User: The target is a heme-degrading domain-containing protein from the Terrabacteria group.

Target sequence: MNILGGFIMCENLNILKKQEELLQFDHFSNNDAFELGSFMVSYARKHNITIAVSIRLNNGCILFQHCPDGTNLLNQKWMERKFNSVKLMERSSLLSTFTFEHDKDTLETHALSNKDYALCGGGFPIRIKDSQTVIGVIIASNLYHISDHEFIISCLKEYLNCPDAPAFPYTLPE

Starting minibinder sequence: SEEVDELIRFGELIERAMFDDEAEEERQALARELGLSPLSYFRAYQFGLAITGRSADPPFRRFAERADDPDVVRAFLRRLS

A model of the two together, with the target as the first chain:
Amino acid sequence: MNILGGFIMCENLNILKKQEELLQFDHFSNNDAFELGSFMVSYARKHNITIAVSIRLNNGCILFQHCPDGTNLLNQKWMERKFNSVKLMERSSLLSTFTFEHDKDTLETHALSNKDYALCGGGFPIRIKDSQTVIGVIIASNLYHISDHEFIISCLKEYLNCPDAPAFPYTLPE
Amino acid sequence: SEEVDELIRFGELIERAMFDDEAEEERQALARELGLSPLSYFRAYQFGLAITGRSADPPFRRFAERADDPDVVRAFLRRLS
Repeated sequence: MNILGGFIMCENLNILKKQEELLQFDHFSNNDAFELGSFMVSYARKHNITIAVSIRLNNGCILFQHCPDGTNLLNQKWMERKFNSVKLMERSSLLSTFTFEHDKDTLETHALSNKDYALCGGGFPIRIKDSQTVIGVIIASNLYHISDHEFIISCLKEYLNCPDAPAFPYTLPE
Repeated sequence: SEEVDELIRFGELIERAMFDDEAEEERQALARELGLSPLSYFRAYQFGLAITGRSADPPFRRFAERADDPDVVRAFLRRLS
């Protein structure tokens, strides 16, 4: 790894950590899941984004789910795998992805199956601000995995009125 | 080319592996053969799907339109590593 590559990877990790520090909840009830989920669906429609959204408690209860036309059971399988990763690691699935990349780690070295877990963006923890308890997961699926993640970030920045939360910089293949 | 065929097969295996334990074993073997990391794994998946006309995101669809050019595919594969 060259020195520039090492700096870029560390900066990527810091941005993802900063997002999670700033985008936390004072409280989160079942009714809050409806309000947030409805906001996210409206946000997606406003921006012409086709994306499945789910909000779940760590015990597996689905508090909100919307799967628009153009999505199917495969998207829902991806959401389950993203959910499992965030529930287990208590970090966004994108932060976990970059952490595993940085550490040269894999799911297999932890006896975790790719069938049940996903190292890709699109899962984000519902963290309670004062206790730092992660009680659930916000999940998005249908785009490139960093785009799924950044969709959640964009929604939360507006919903929580946290405009200073950083965006994660990325480029898609040209 | 052989590289394009591997990308197509990898994309198909990821989808099948969600339902089939034998396909998951094949997927793991191919990922090891290709030397995929967590980040490159997902890029390979999306490009495989794009080549078969199933990609969601426009940049992957645009890559698929050029995937008959060996230099484009080779440049992509270098970025996976």

All structures and outcomes here are computed predictions, not laboratory measurements.

How does the binder fare with R43->M and D57->L?

Advisor: This mutant is predicted to be deleterious, so the starting design remains the reference. Binder R43, in helix 3, hydrogen-bonds to target Y144, while the binder's loop residue D57 bonds to that tyrosine's backbone. Both also pack against it. The mutant has no reliable pose, perhaps because nonpolar side chains cannot replace those bonds.

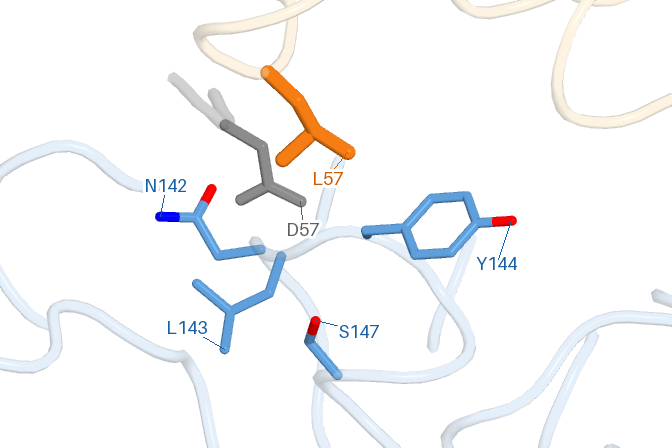
D57->L is shown with the old side chain in gray, the new one in orange, and target N142, L143, Y144 and S147 in blue. Each close-up shows one of several predicted models, with close polar atoms joined by dashes; the description keeps to bonds found in a majority of the models.

User: What about R79->K?

Advisor: The prediction is beneficial, and this mutant becomes the reference. In binder helix 5, arginine only grazes target P173, and lysine just as lightly brushes target T171, L172 and E174. Elsewhere, binder F19 gains packing against target L73. The positive charge is conserved, and these small differences do not clearly explain the gain.

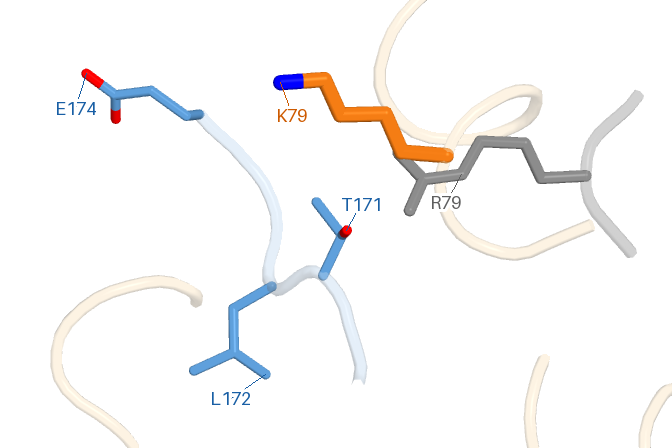
R79->K appears near target T171, L172 and E174, with the old binder laid onto the new pose.

User: What happens with D21->Q and E24->L?

Advisor: Together they are predicted to be strongly deleterious, and neither is kept. In binder helix 2, D21 forms a salt bridge with target K115, and E24 lightly touches target N114 and K115. The mutant cannot be placed with confidence. Removing both negative charges beside a lysine is a plausible cause.

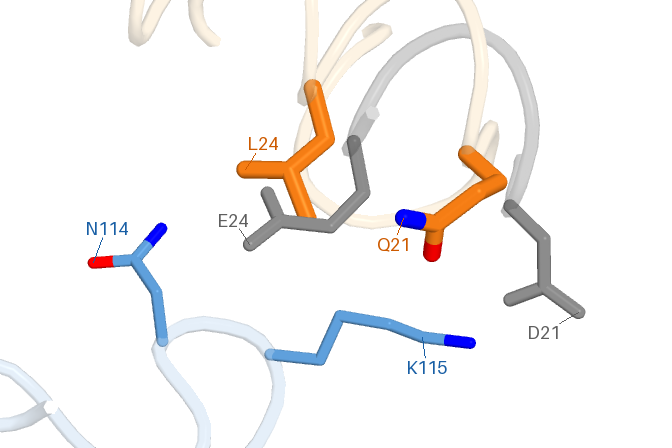
D21->Q and E24->L are overlaid on the reference pose beside target N114 and K115.

User: And L39->R with D57->S?

Advisor: A strongly deleterious effect is predicted, so the reference stands. Binder L39, in helix 3, rests against target T97, F98 and E101, with a backbone hydrogen bond to E101. Binder D57 lies against target L143 in this reference. No dependable pose emerges for the mutant. Arginine may suit the leucine's partly nonpolar site poorly, and serine may be too short, but their effects are not separated.

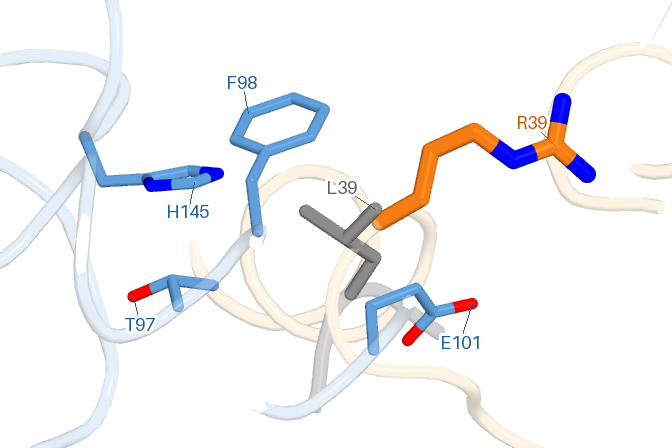
L39->R is laid onto the reference pose among target T97, F98, E101 and H145.

User: How do S37->T and L80->A compare with the reference?

Advisor: They are predicted to be deleterious and are dropped. In a binder loop, threonine keeps the serine's hydrogen bond to target E101 and adds packing there. In helix 5, alanine gives up the leucine's faint contact with target Y144, and binder F19 also loses target L73. The contacts leave the cause unclear, though a smaller residue at 80 might support the binder's fold less well.

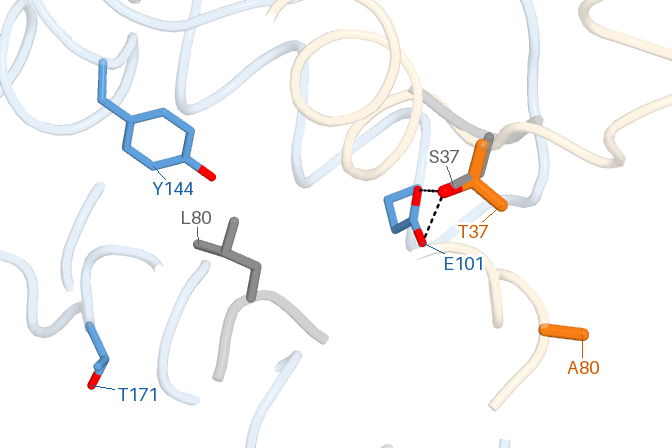
S37->T and L80->A are shown with target E101, Y144 and T171.

User: What if L80->A is paired with F76->H?

Advisor: That combination is predicted to be strongly deleterious, leaving the reference unchanged. Binder F76, also in helix 5, packs against target P173, while binder L80 skims target Y144. The mutant's placement is uncertain. Phenylalanine offers proline a nonpolar ring face, which the more polar histidine may reproduce poorly, although the alanine could contribute too.

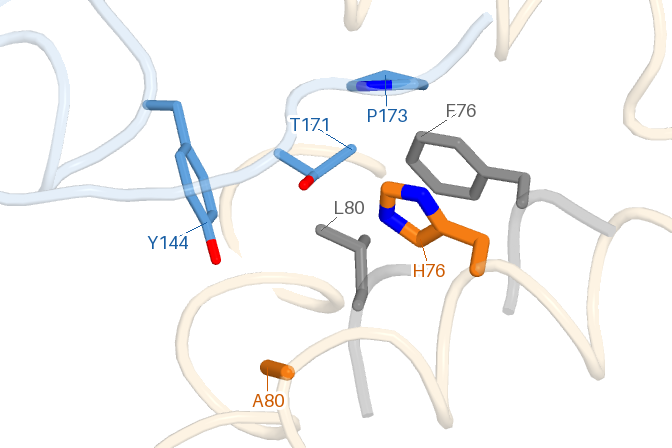
F76->H and L80->A are superimposed on the reference pose near target Y144, T171 and P173.

User: What do E24->N and F76->M do?

Advisor: The pair is predicted to be strongly deleterious and is set aside. Binder E24 sits at the edge of target N114 and K115, and binder F76 meets target P173, but the mutant yields no trustworthy pose for comparison. Losing the charge near the lysine, the ring against the proline, or both could be responsible.

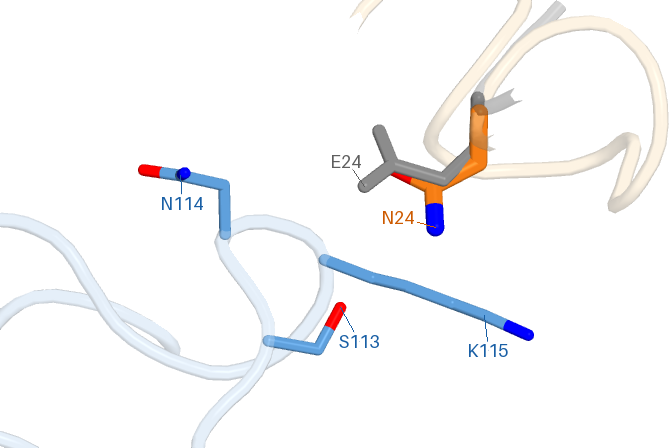
E24->N is shown beside target S113, N114 and K115.

User: How about I14->V with F42->P?

Advisor: These mutations are predicted to be beneficial, and both join K79 in the reference. In binder helix 1, valine preserves the isoleucine's packing against target W78. In helix 3, F42 contacts target W78, C120 and H145, whereas proline retains only H145. Nearby, binder P38 trades target L119 for E101.

Proline often disrupts helices, but it may be tolerated this near the start of one, and less bulk might let the surfaces settle together differently. The contacts alone do not explain the improvement, and neither mutation can take sole credit.

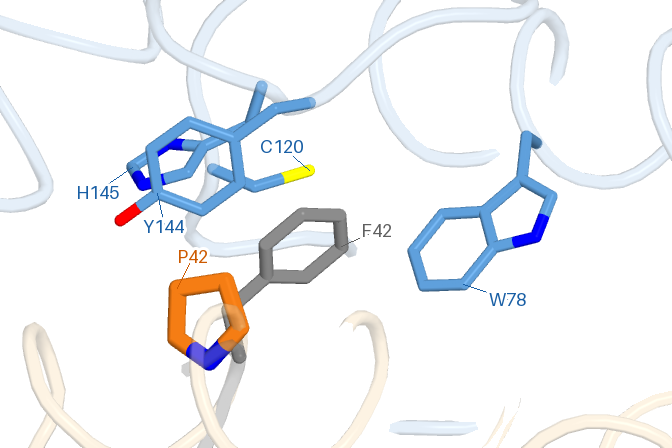
F42->P is shown with target W78, C120, Y144 and H145.

User: What does F63->L do alone?

Advisor: It is predicted to be neutral, and the reference keeps F63. Either side chain packs against target P173 from binder helix 4, suggesting that a sizeable nonpolar group is enough in this setting.

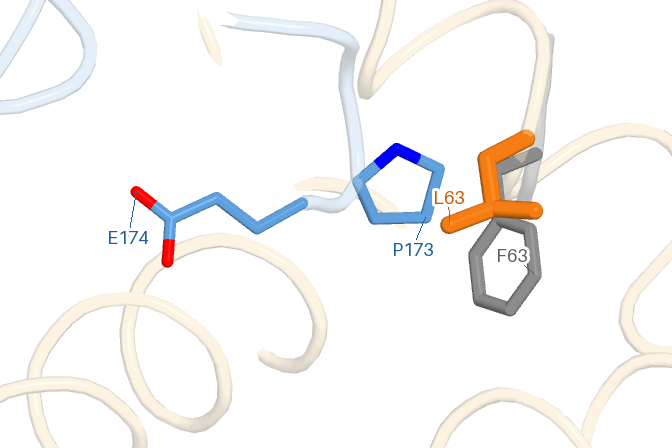
F63->L appears next to target P173 and E174.

User: And Q46->M together with P59->F?

Advisor: The predicted effect is strongly deleterious, so neither carries forward. Binder Q46, in helix 3, lies against target Y144, and binder P59, in helix 4, against target L172. The mutant has no convincing modelled arrangement. Phenylalanine may crowd a place that suits compact proline, or the glutamine's polar tip may matter.

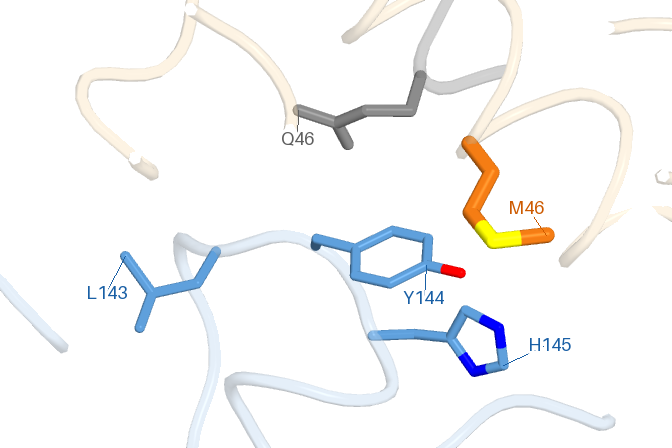
Q46->M is shown near target L143, Y144 and H145.

User: What is the outcome for D57->N and K79->Y?

Advisor: This mutant is predicted to be deleterious, and the reference holds. Binder D57 packs against target L143 and Y144 and hydrogen-bonds to the Y144 backbone, while asparagine keeps only the Y144 packing. Binder K79 has no persistent target contact in this reference, and tyrosine reaches target P173. Binder P38 also regains target L119, but binder R43 stops packing against target Y144. The losses around Y144 may outweigh the added contacts, possibly because neutral asparagine is a weaker hydrogen-bond acceptor than aspartate.

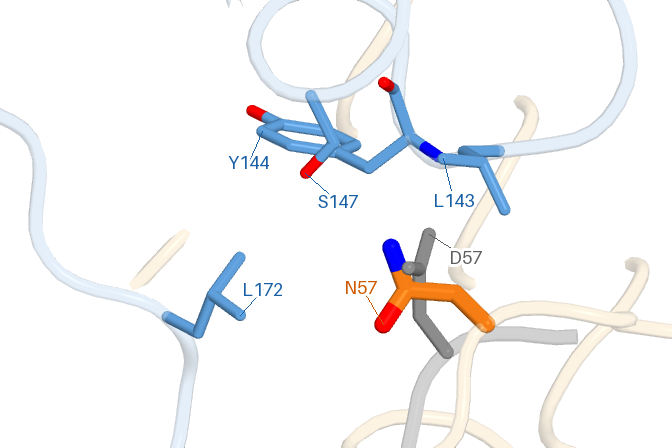
D57->N is drawn with target L143, Y144, S147 and L172.

User: What about F76->V by itself?

Advisor: The prediction is deleterious, so F76 stays. Valine loses the phenylalanine's contact with target P173, and binder F60 also comes away from that proline, although binder P38 picks up target L119. This single mutation suggests that a large nonpolar ring at 76 helps hold the target's C-terminal loop, which also fits the histidine and methionine mutants.

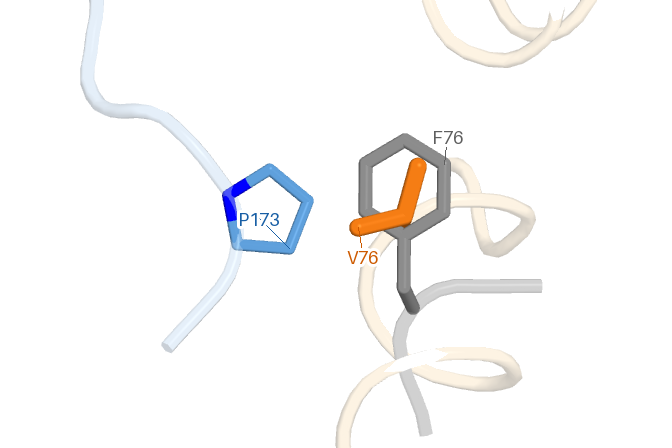
F76->V is shown with target P173.

User: How do Q46->I and P59->W fare?

Advisor: They are predicted to be strongly deleterious and are not retained. The reference sets binder Q46 against target Y144 and binder P59 against target L172, whereas the mutant's position is unresolved. As with methionine and phenylalanine here, a nonpolar residue at 46 accompanies a bulky ring at 59. Crowding or lost polarity could explain both results, but neither position is changed alone.

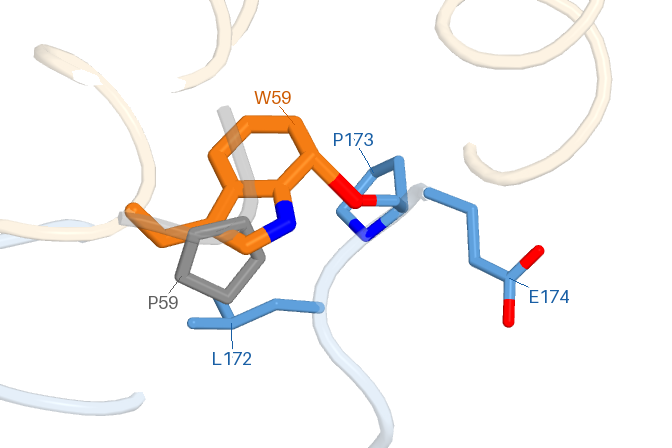
P59->W appears beside target L172, P173 and E174.

User: What follows from R27->K and Q28->I?

Advisor: A beneficial effect is predicted, and both mutations enter the reference. In binder helix 2, lysine only brushes target N114, where arginine packs against it, and isoleucine gives up the glutamine's hydrogen bond to target E108 without a lasting contact of its own.

Elsewhere, binder A17 gains a backbone hydrogen bond to target N114, and binder R43 bonds to the backbone of target T171. Binder S37 loses its bond to target E101, and binder P38 leaves target F100 and E101. The benefit may therefore be indirect, arising from an adjustment across the interface.

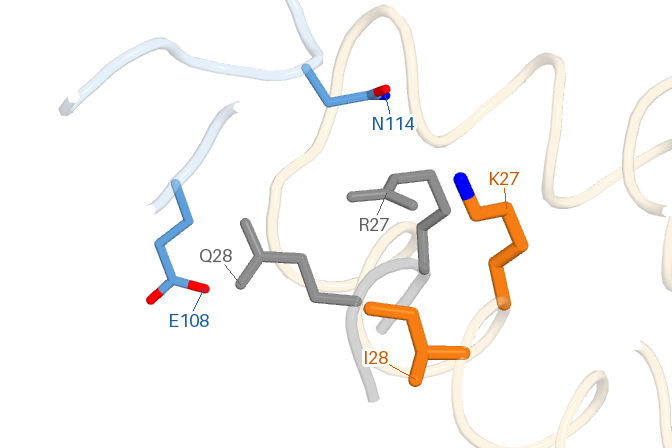
R27->K and Q28->I are shown with target E108 and N114.

User: What if R43->V is combined with F63->L?

Advisor: That mutant is predicted to be strongly deleterious, and the reference is unchanged. Valine loses the arginine's packing against target Y144 and its bond to the target T171 backbone. Leucine no longer holds the phenylalanine's contact with target P173, the pose shifts, and binder F60 separates from target L172. The neutral result for F63->L alone points toward the short valine as the cause, though that result comes from an earlier reference.

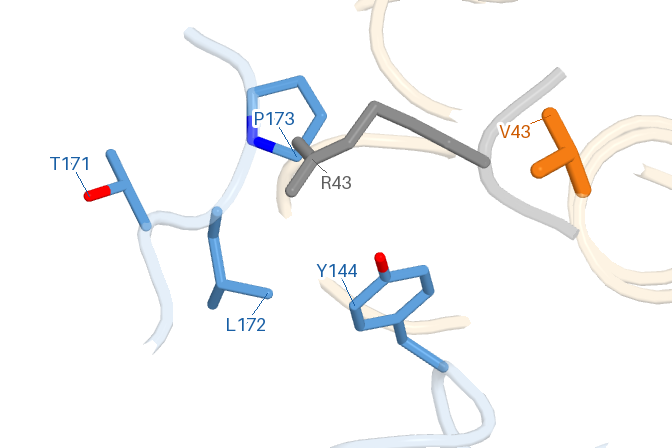
R43->V is shown near target Y144, T171, L172 and P173.

User: And F19->L with R54->Y?

Advisor: Strongly deleterious is the prediction, so both are discarded. Binder F19, in helix 1, lies against target L74 and K77, while the binder's loop residue R54 just reaches target L74. The mutant lacks a reliable pose. Leucine may cover this patch less fully than phenylalanine, or tyrosine may fit poorly beside it.

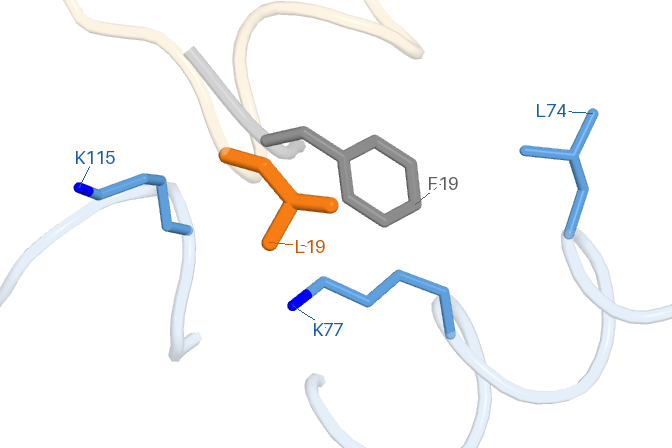
F19->L is laid onto the reference pose with target L74, K77 and K115.

User: What does M18->I do?

Advisor: It is predicted to be strongly deleterious, and M18 is kept. From binder helix 1, methionine spans target K77, W78 and R81, but isoleucine misses K77. The hydrogen bonds from binder A17 to target N114 and from binder Y45 to target W78 disappear, as does binder F19's packing against target L74. New bonds from binder Q46 and R66 to the backbones of target L143 and E174, respectively, apparently do not compensate. Flexible, unbranched methionine probably fits here in a way that shorter, branched isoleucine cannot.

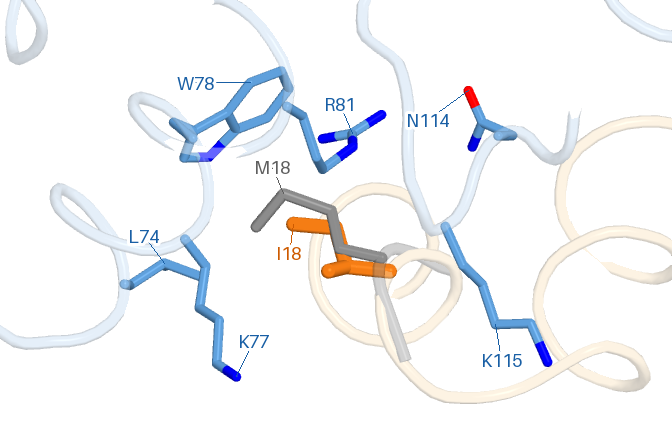
M18->I is shown among target L74, K77, W78, R81, N114 and K115.

User: Which design comes out best overall?

Advisor: It is the reference carrying I14->V, R27->K, Q28->I, F42->P and R79->K. Together these are predicted to be strongly beneficial relative to the start, with a confidently modelled interface.

Final sequence: SEEVDELIRFGELVERAMFDDEAEEEKIALARELGLSPLSYPRAYQFGLAITGRSADPPFRRFAERADDPDVVRAFLRKLS

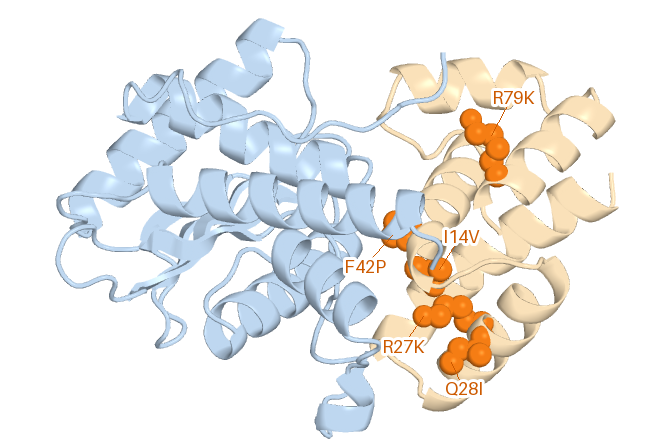
The final complex shows the target in pale blue, the binder in pale orange, and side chains that differ from the start as orange spheres.

User: What does this target want from a binder?

Advisor: Against target L74, K77, W78 and R81, the predictions favor a largely nonpolar binder surface, with flexible M18, aromatic F19 and aliphatic V14, plus Y45 to hydrogen-bond with the tryptophan. Beside target N114 and K115, they favor the binder's acidic D21 and E24 and a backbone bond from A17.

Around target Y144, they favor polar binder residues that also pack, namely long R43, Q46 and the hydrogen-bond acceptor D57. Target L172 and P173 suit the binder's compact P59 and aromatic F60 and F76, while position 63 tolerates leucine as a lone change. Binder L39 and P42 supply nonpolar contact with target E101 and H145, respectively.

The clearest things to avoid in the binder are isoleucine at 18 and valine at 76. On the less specific evidence of paired mutations, the predictions also disfavor removing the charges at 21, 24, 43 or 57, placing arginine at 39, and combining a nonpolar residue at 46 with a bulky ring at 59.